User: The target is shikimate kinase from an Actinomycetes bacterium: MNFTKKVVLIGPMGAGKTTLGKLLASEFSCEYFDNDFEMTKRYGYSQEELSSMPVIALHEVESRYLADVLMQDAPFITGAAASVVDYPENRALLEANTAIYLHIPLEQVISRAGNTGVGRQALAHDAEKVLTERYLRRDPLYRAVAALTVDLTDQPQHDAEIISNFLQSQS

The starting design is a 74-residue minibinder: MSLEEEFEELIDKNVKYVLEFMENEKKWNELLKIFKEFKKKMKEEKDEEIKKKYIEEYAKKFEALKKEWDKIKN

Computed backbone of the complex, before any changes:
Amino acid sequence: MNFTKKVVLIGPMGAGKTTLGKLLASEFSCEYFDNDFEMTKRYGYSQEELSSMPVIALHEVESRYLADVLMQDAPFITGAAASVVDYPENRALLEANTAIYLHIPLEQVISRAGNTGVGRQALAHDAEKVLTERYLRRDPLYRAVAALTVDLTDQPQHDAEIISNFLQSQS
Amino acid sequence: MSLEEEFEELIDKNVKYVLEFMENEKKWNELLKIFKEFKKKMKEEKDEEIKKKYIEEYAKKFEALKKEWDKIKN
Repeated sequence: MNFTKKVVLIGPMGAGKTTLGKLLASEFSCEYFDNDFEMTKRYGYSQEELSSMPVIALHEVESRYLADVLMQDAPFITGAAASVVDYPENRALLEANTAIYLHIPLEQVISRAGNTGVGRQALAHDAEKVLTERYLRRDPLYRAVAALTVDLTDQPQHDAEIISNFLQSQS
Repeated sequence: MSLEEEFEELIDKNVKYVLEFMENEKKWNELLKIFKEFKKKMKEEKDEEIKKKYIEEYAKKFEALKKEWDKIKN
């Protein structure tokens, strides 16, 4: 199989970007880059620093990673931080490549968050309100940059097959 | 807007300073210390008036960091 794309998985934290990224990378025999791991490996930020730094600084590191990984040669699959679509330069990068939006409904985002919130930064309180605001703002942004929006099921292999069939049809 | 969000928003309004601090290890560590201490105090405190005083205190610490940085980079 001759896969030549740079694929970026986008969507909220907890949507399954790592699981699906690994499945797709195995299917296409290419590298999977986990953005959380790569930020530590490439830039030296510890996981403790990433979880506790000011949000705007975290967004800068996440944006830098997206730009840096997309300078690498195809093929590969990478995750991107949930926040990347908030920034126009990142949206331009996603549009110029193959972004796949891993969609789950707001109620699932909230239920998967638990009592402390979901994401690299723990939410102080009002997690449901914050997650709702993020969802309402980001969902249309994800859809606008994505080459494919996938309504995720509870069956990752099925979801990966949908993405794989799409990617093969785009060659 | 929560009180925690008010200090976060202050930092967001000063993104240029934050980005510059990220490139200077000493200033980055000073900012991290201020931010971590603020979040810890806000998480532990339930009294809204004391929380407001923390926002004022840590805003002053952040302004002092900015002022010190302005002197160094000139």

Where do they meet?

Advisor: The site centres on the target's Met53 and Pro54 loop and the adjoining helix, which presents Val55, Ile56, Ala57, Glu60 and Arg64. The binder's first helix runs along this stretch, while its second covers the loop and reaches target Tyr45, Glu48, Glu49 and Ser52. All structures and outcomes here are computed, so experiments might show something different.

User: What happens when the binder gets the mutation Met22 to Lys?

Advisor: The predicted effect is strongly negative, so the start remains the reference, the best design so far. Met22 lies against target Ala57 and Glu60, and with lysine there is no reliable placement of the binder. Although lysine could pair with glutamate, burying its charge beside alanine probably costs too much.

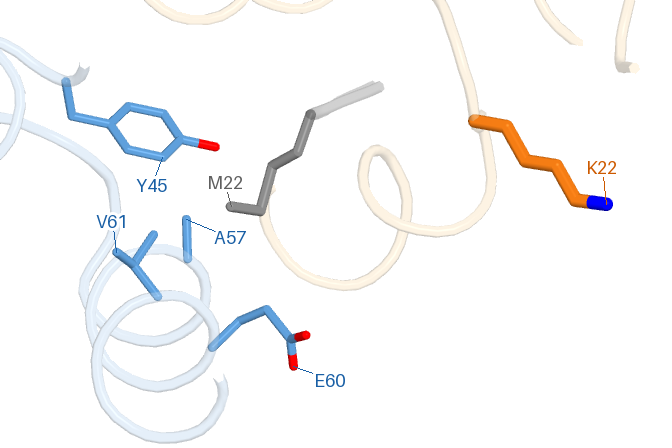
Met22 to Lys overlaid on the reference near target Ala57 and Glu60, with the old side chain gray, the new one orange and target residues blue. Throughout, dashed lines are the polar contacts of just the one model drawn; the text counts only contacts that most of the models share.

User: How does Leu19 to Phe fare?

Advisor: It is superior by the score and becomes the reference. Leu19, on the first helix, rests against target Glu60. Phenylalanine keeps that contact and also reaches target Ile56, suggesting that the larger ring covers nonpolar surface that leucine leaves open.

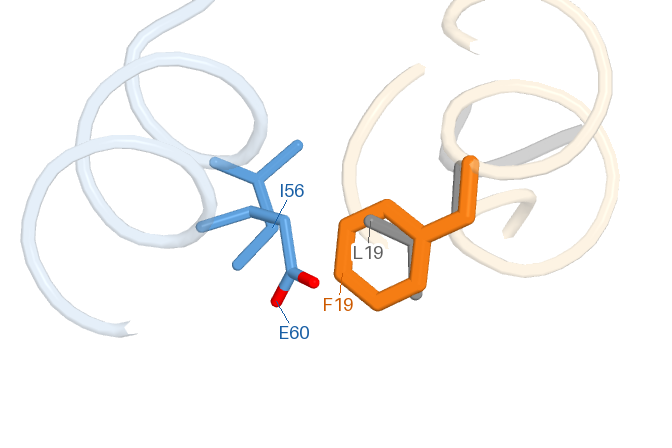
Leu19 to Phe beside target Ile56 and Glu60.

User: What about Glu4 to Leu together with Lys36 to Ser?

Advisor: The pair is expected to hurt badly. Glu4 has no consistent target contact, whereas Lys36, on the second helix, forms a salt bridge with target Glu48 and touches target Ser52. The new complex is uncertain. Losing the lysine's interactions is a plausible cause, but the mutations cannot be judged separately.

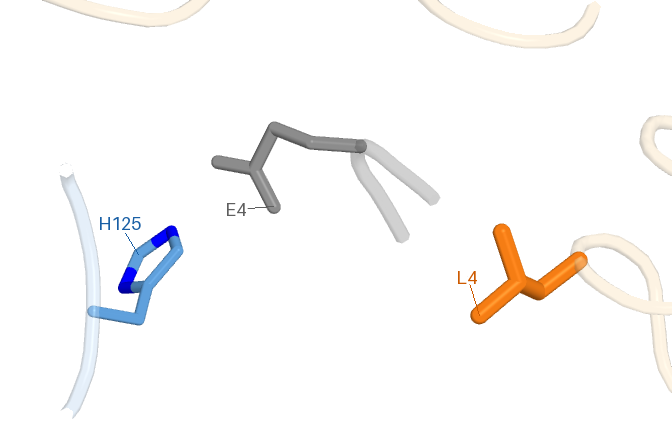
Glu4 to Leu overlaid on the reference, with target His125.

User: And Phe35 to Asp?

Advisor: This is computed to be highly unfavorable. Phe35 extends from the second helix onto target Met53 and Pro54, and aspartate leaves no dependable binding arrangement. A short, charged side chain is presumably a poor cover for this hydrophobic loop.

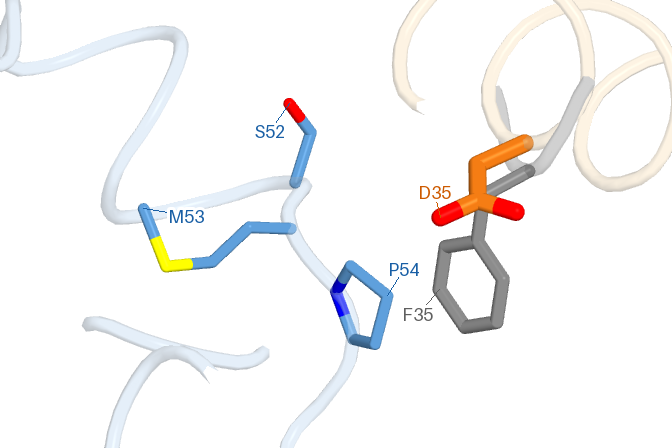
Phe35 to Asp overlaid on the reference near target Ser52, Met53 and Pro54.

User: What does Asp12 to Glu do?

Advisor: It is expected to help, and joins Phe19 in the reference. Asp12, on the first helix, only grazes target Ile56, while glutamate settles against it. The charge is unchanged, so the benefit may come from the reach of the extra methylene group.

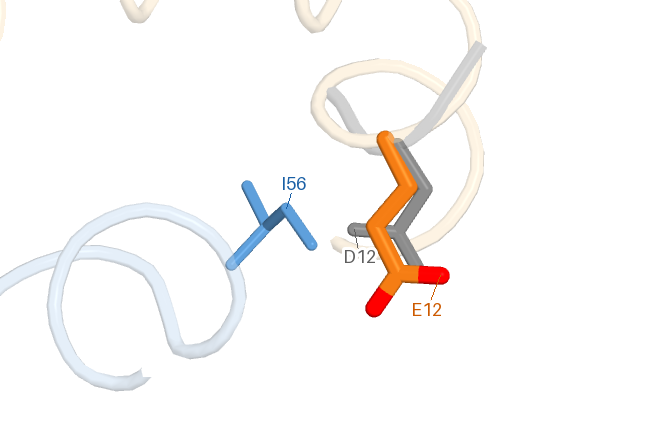
Asp12 to Glu beside target Ile56.

User: How does Phe35 to Tyr compare?

Advisor: It is far inferior by the score. In the reference, Phe35 fits against target Ser52, Met53 and Pro54, but the tyrosine design cannot be placed with confidence. Its hydroxyl may crowd the loop or lack a hydrogen-bond partner. Together with the aspartate result, this suggests a preference for a nonpolar side chain.

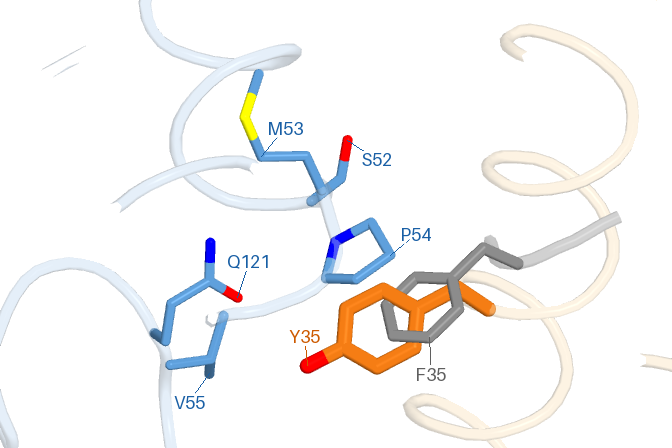
Phe35 to Tyr near target Ser52, Met53 and Pro54.

User: What is the effect of Glu8 to Lys?

Advisor: The predicted effect is large and negative. Glu8, on the first helix, lies against target Val55 and hydrogen-bonds to its backbone. Lysine makes no lasting contact, and elsewhere binder Glu12 leaves target Ile56 and binder Phe35 leaves target Ser52. A carboxylate can accept a backbone hydrogen bond while lysine's amino group cannot, so an anchor may be lost.

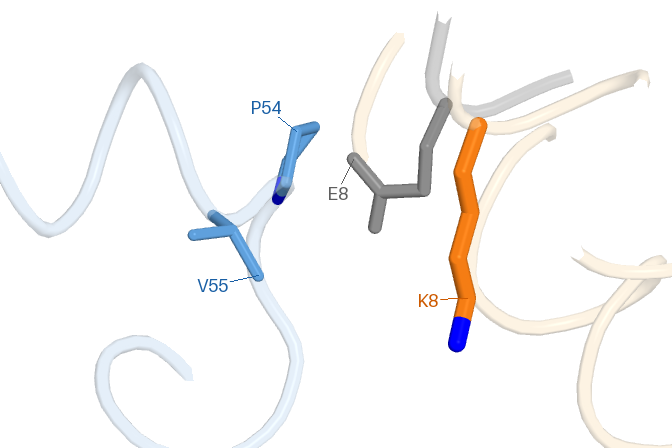
Glu8 to Lys beside target Pro54 and Val55.

User: And Met22 to Val?

Advisor: Valine is expected to hurt greatly. Methionine's packing against target Ala57 and Glu60 gives way to an uncertain complex. Valine is nonpolar but short and branched near the backbone, so hydrophobicity alone appears insufficient here.

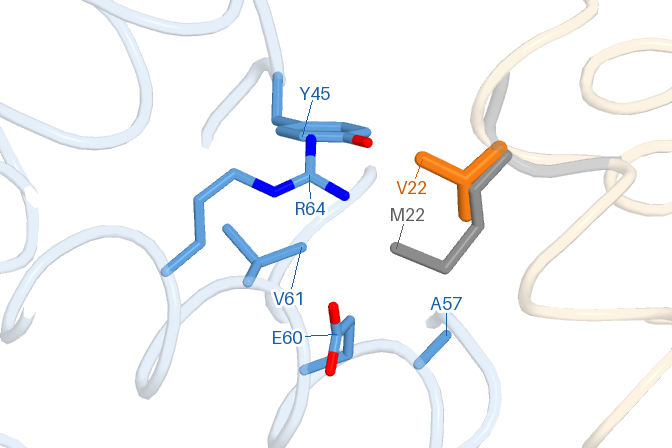
Met22 to Val overlaid on the reference near target Ala57 and Glu60.

User: What comes of Leu32 to Ile?

Advisor: By the score, this design is markedly inferior. Leu32, on the second helix, touches target Glu49 and Met53, whereas isoleucine retains only the methionine contact. Moving the branch toward the backbone seems to spoil the fit, even with the size unchanged.

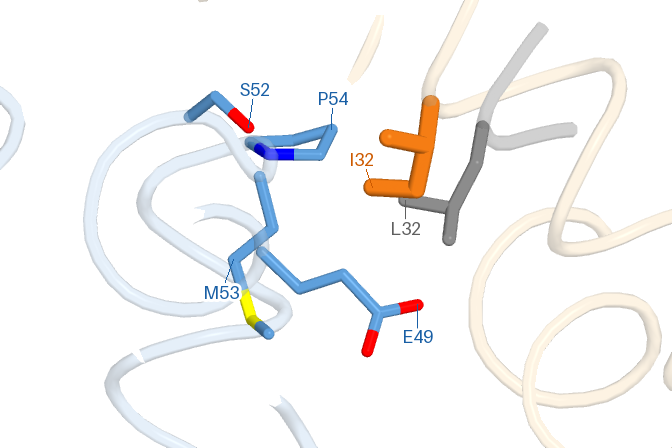
Leu32 to Ile beside target Glu49 and Met53.

User: How about Met22 to Ile with Asn29 to Arg?

Advisor: Together they are computed to be very unfavorable. In the reference, Met22 rests on target Ala57 and Glu60, and Asn29 just brushes target Glu49. Arginine could in principle pair with that glutamate, but no trustworthy arrangement emerges. Isoleucine may share valine's shape problem, though either mutation could be responsible.

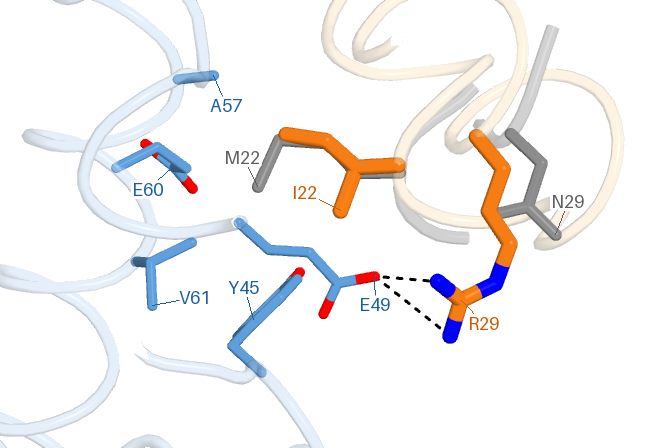
Met22 to Ile and Asn29 to Arg near target Glu49, Ala57 and Glu60.

User: What does Val18 to Ile give?

Advisor: It gives a strongly negative predicted effect. Val18, on the first helix, sits at the edge of contact with target Ile56 and Ala57, and isoleucine packs against the former. However, binder Ile11 shifts from target Pro54 to Ile56, and binder Glu8 loses its packing and hydrogen bond with target Val55. The added bulk may push the helix out of position.

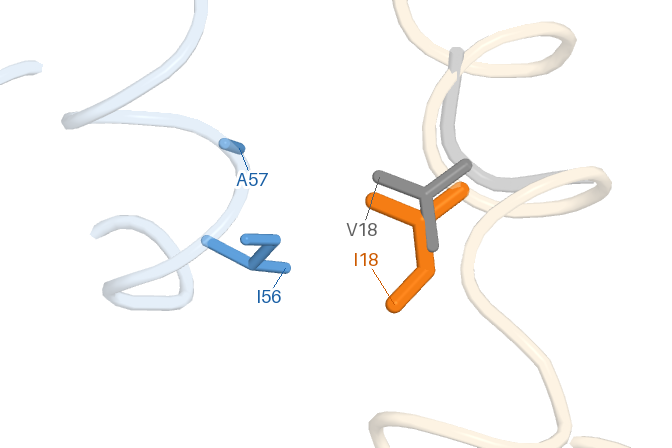
Val18 to Ile beside target Ile56 and Ala57.

User: And Glu8 to Met combined with Met22 to Tyr?

Advisor: This combination is far inferior by the score. It replaces the side chains that meet target Val55, Ala57 and Glu60, and the binder's position becomes unclear. Methionine cannot reproduce the carboxylate's hydrogen bonding, and tyrosine may be too bulky, but their separate costs are unknown.

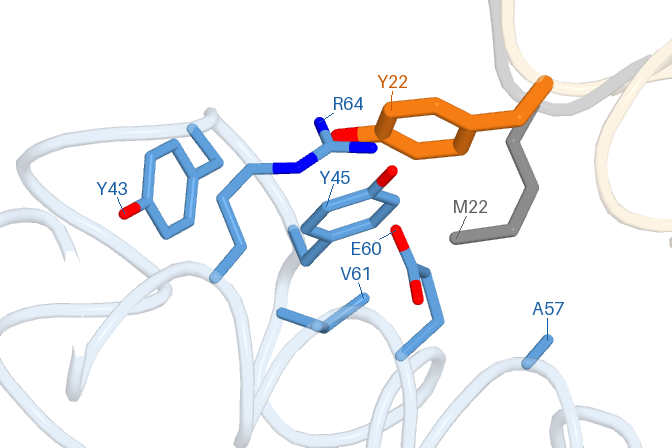
Met22 to Tyr overlaid on the reference near target Tyr45, Ala57 and Glu60.

User: How does Trp28 to Ile perform?

Advisor: It is expected to hurt severely. Trp28, on the second helix, spans target Tyr45, Met53 and Ala57. The isoleucine design has no reliable docking geometry, probably because so small a side chain cannot bridge that patch.

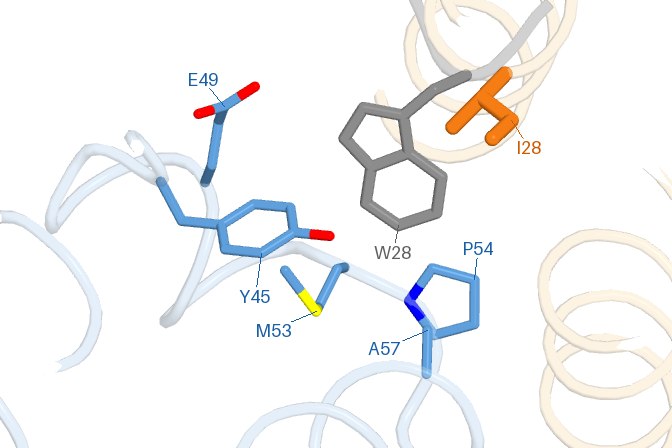
Trp28 to Ile overlaid on the reference near target Tyr45, Met53 and Ala57.

User: What about Trp28 to Tyr?

Advisor: Tyrosine is also computed to be highly unfavorable. No convincing arrangement replaces tryptophan's contacts with target Tyr45, Met53 and Ala57. Being aromatic is apparently not enough, and the breadth of the fused indole rings may be what matters.

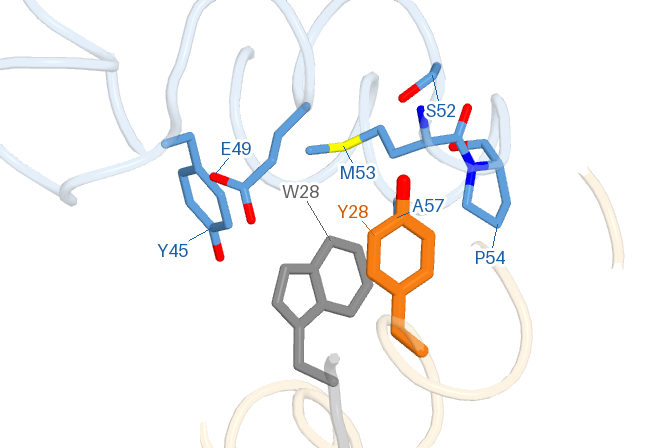
Trp28 to Tyr overlaid on the reference near target Tyr45, Met53 and Ala57.

User: And Glu8 to Ile?

Advisor: Its predicted effect is sharply negative. Isoleucine might suit the nonpolar side chain of target Val55, but cannot make glutamate's hydrogen bond to the backbone, and the complex is poorly defined. As with lysine, the missing acceptor is a likely cause.

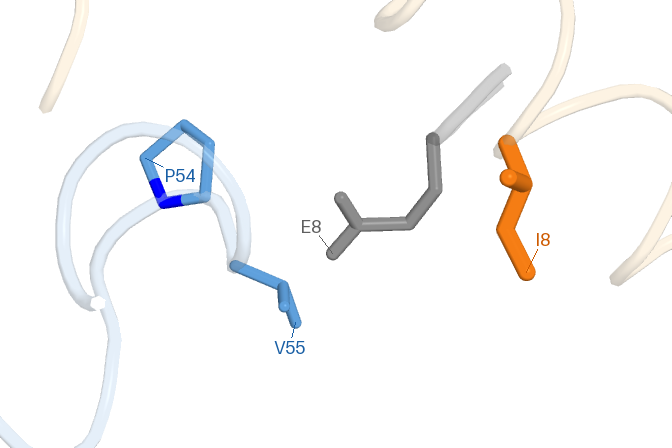
Glu8 to Ile overlaid on the reference near target Pro54 and Val55.

User: What happens with Ile11 to Leu and Val15 to Ala?

Advisor: This design is superior by the score, and both first-helix mutations enter the reference. Leu11 keeps isoleucine's contact with target Pro54, while Ala15 only skims target Ile56, which valine packs against. Binder Glu12 also eases off target Ile56, and binder Lys36 off target Ser52. These contacts do not explain the gain. Leucine and alanine generally favor helices more than the residues they replace, which may contribute, but neither can be credited alone.

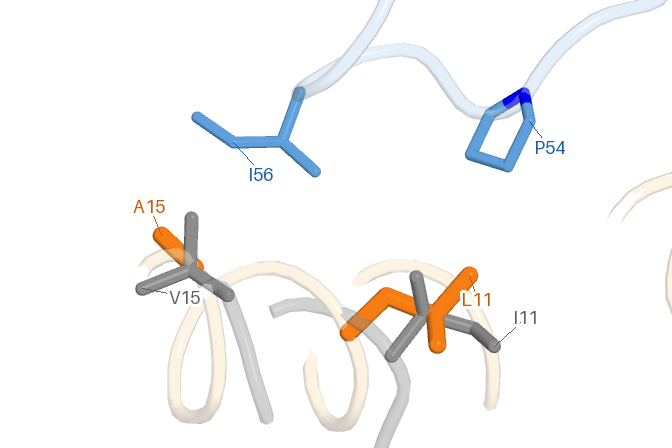
Ile11 to Leu and Val15 to Ala beside target Pro54 and Ile56.

User: How does Glu8 to Lys with Phe19 to Ile fare?

Advisor: The pair is expected to hurt substantially. Lys8 again loses glutamate's hold on target Val55, and Ile19 touches target Glu60 without the ring's reach to Ile56. Binder Lys39 gains a hydrogen bond to the backbone of target Ser52, apparently too little to compensate. Lys8 is already unfavorable alone in an earlier design, so the share due to Ile19 is unclear.

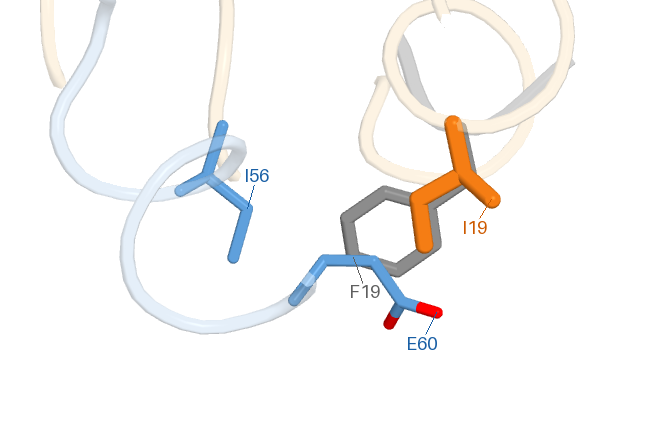
Phe19 to Ile beside target Ile56 and Glu60.

User: What about Glu8 to Asn with Glu12 to Trp?

Advisor: That is computed to be unfavorable, and the reference stands. Asn8 has no stable contact in place of glutamate's with target Val55, perhaps because it is shorter and uncharged. Trp12 lies against target Ile56 and Tyr87, whereas Glu12 hardly reaches the former. This packing may offset some of the loss, but neither mutation is isolated.

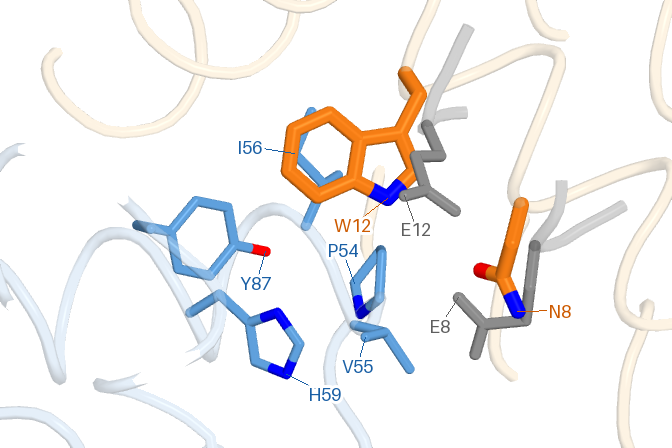
Glu8 to Asn and Glu12 to Trp near target Val55, Ile56 and Tyr87.

User: Which design is best overall?

Advisor: The best carries Ile11 to Leu, Asp12 to Glu, Val15 to Ala and Leu19 to Phe. It is far superior to the start by the score, with a confidently predicted interface. Its sequence is: MSLEEEFEELLEKNAKYVFEFMENEKKWNELLKIFKEFKKKMKEEKDEEIKKKYIEEYAKKFEALKKEWDKIKN

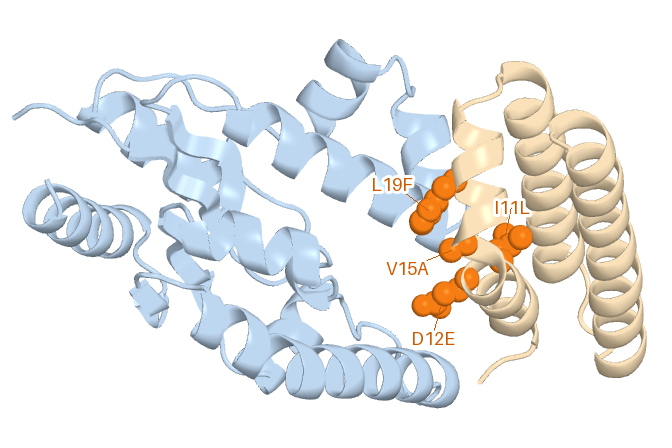
The final complex, with the target pale blue, the binder pale orange and side chains that differ from the start as orange spheres.

User: What does this target want from a binder?

Advisor: The predictions favor a closely fitted nonpolar centre with polar anchors around it. On the binder's first helix, that means glutamate at position 8 for the backbone of target Val55, a large hydrophobic ring at 19 for target Ile56 and Glu60, and long, flexible methionine at 22 over target Ala57 and Glu60. Leu11, against target Pro54, is favored together with a small Ala15. Binder Glu23 forms a salt bridge with target Arg64, though no mutation tests it.

On the second helix, they favor broad tryptophan at 28, leucine at 32 and phenylalanine at 35, all around target Met53, with the tryptophan also hydrogen-bonding to target Glu49.

They disfavor replacing the binder's Glu8, putting charge at 22 or polar groups at 35, shrinking Trp28, branching near the backbone at 22 or 32, and enlarging Val18. Added contact is expected to help mainly when these existing interactions stay in place.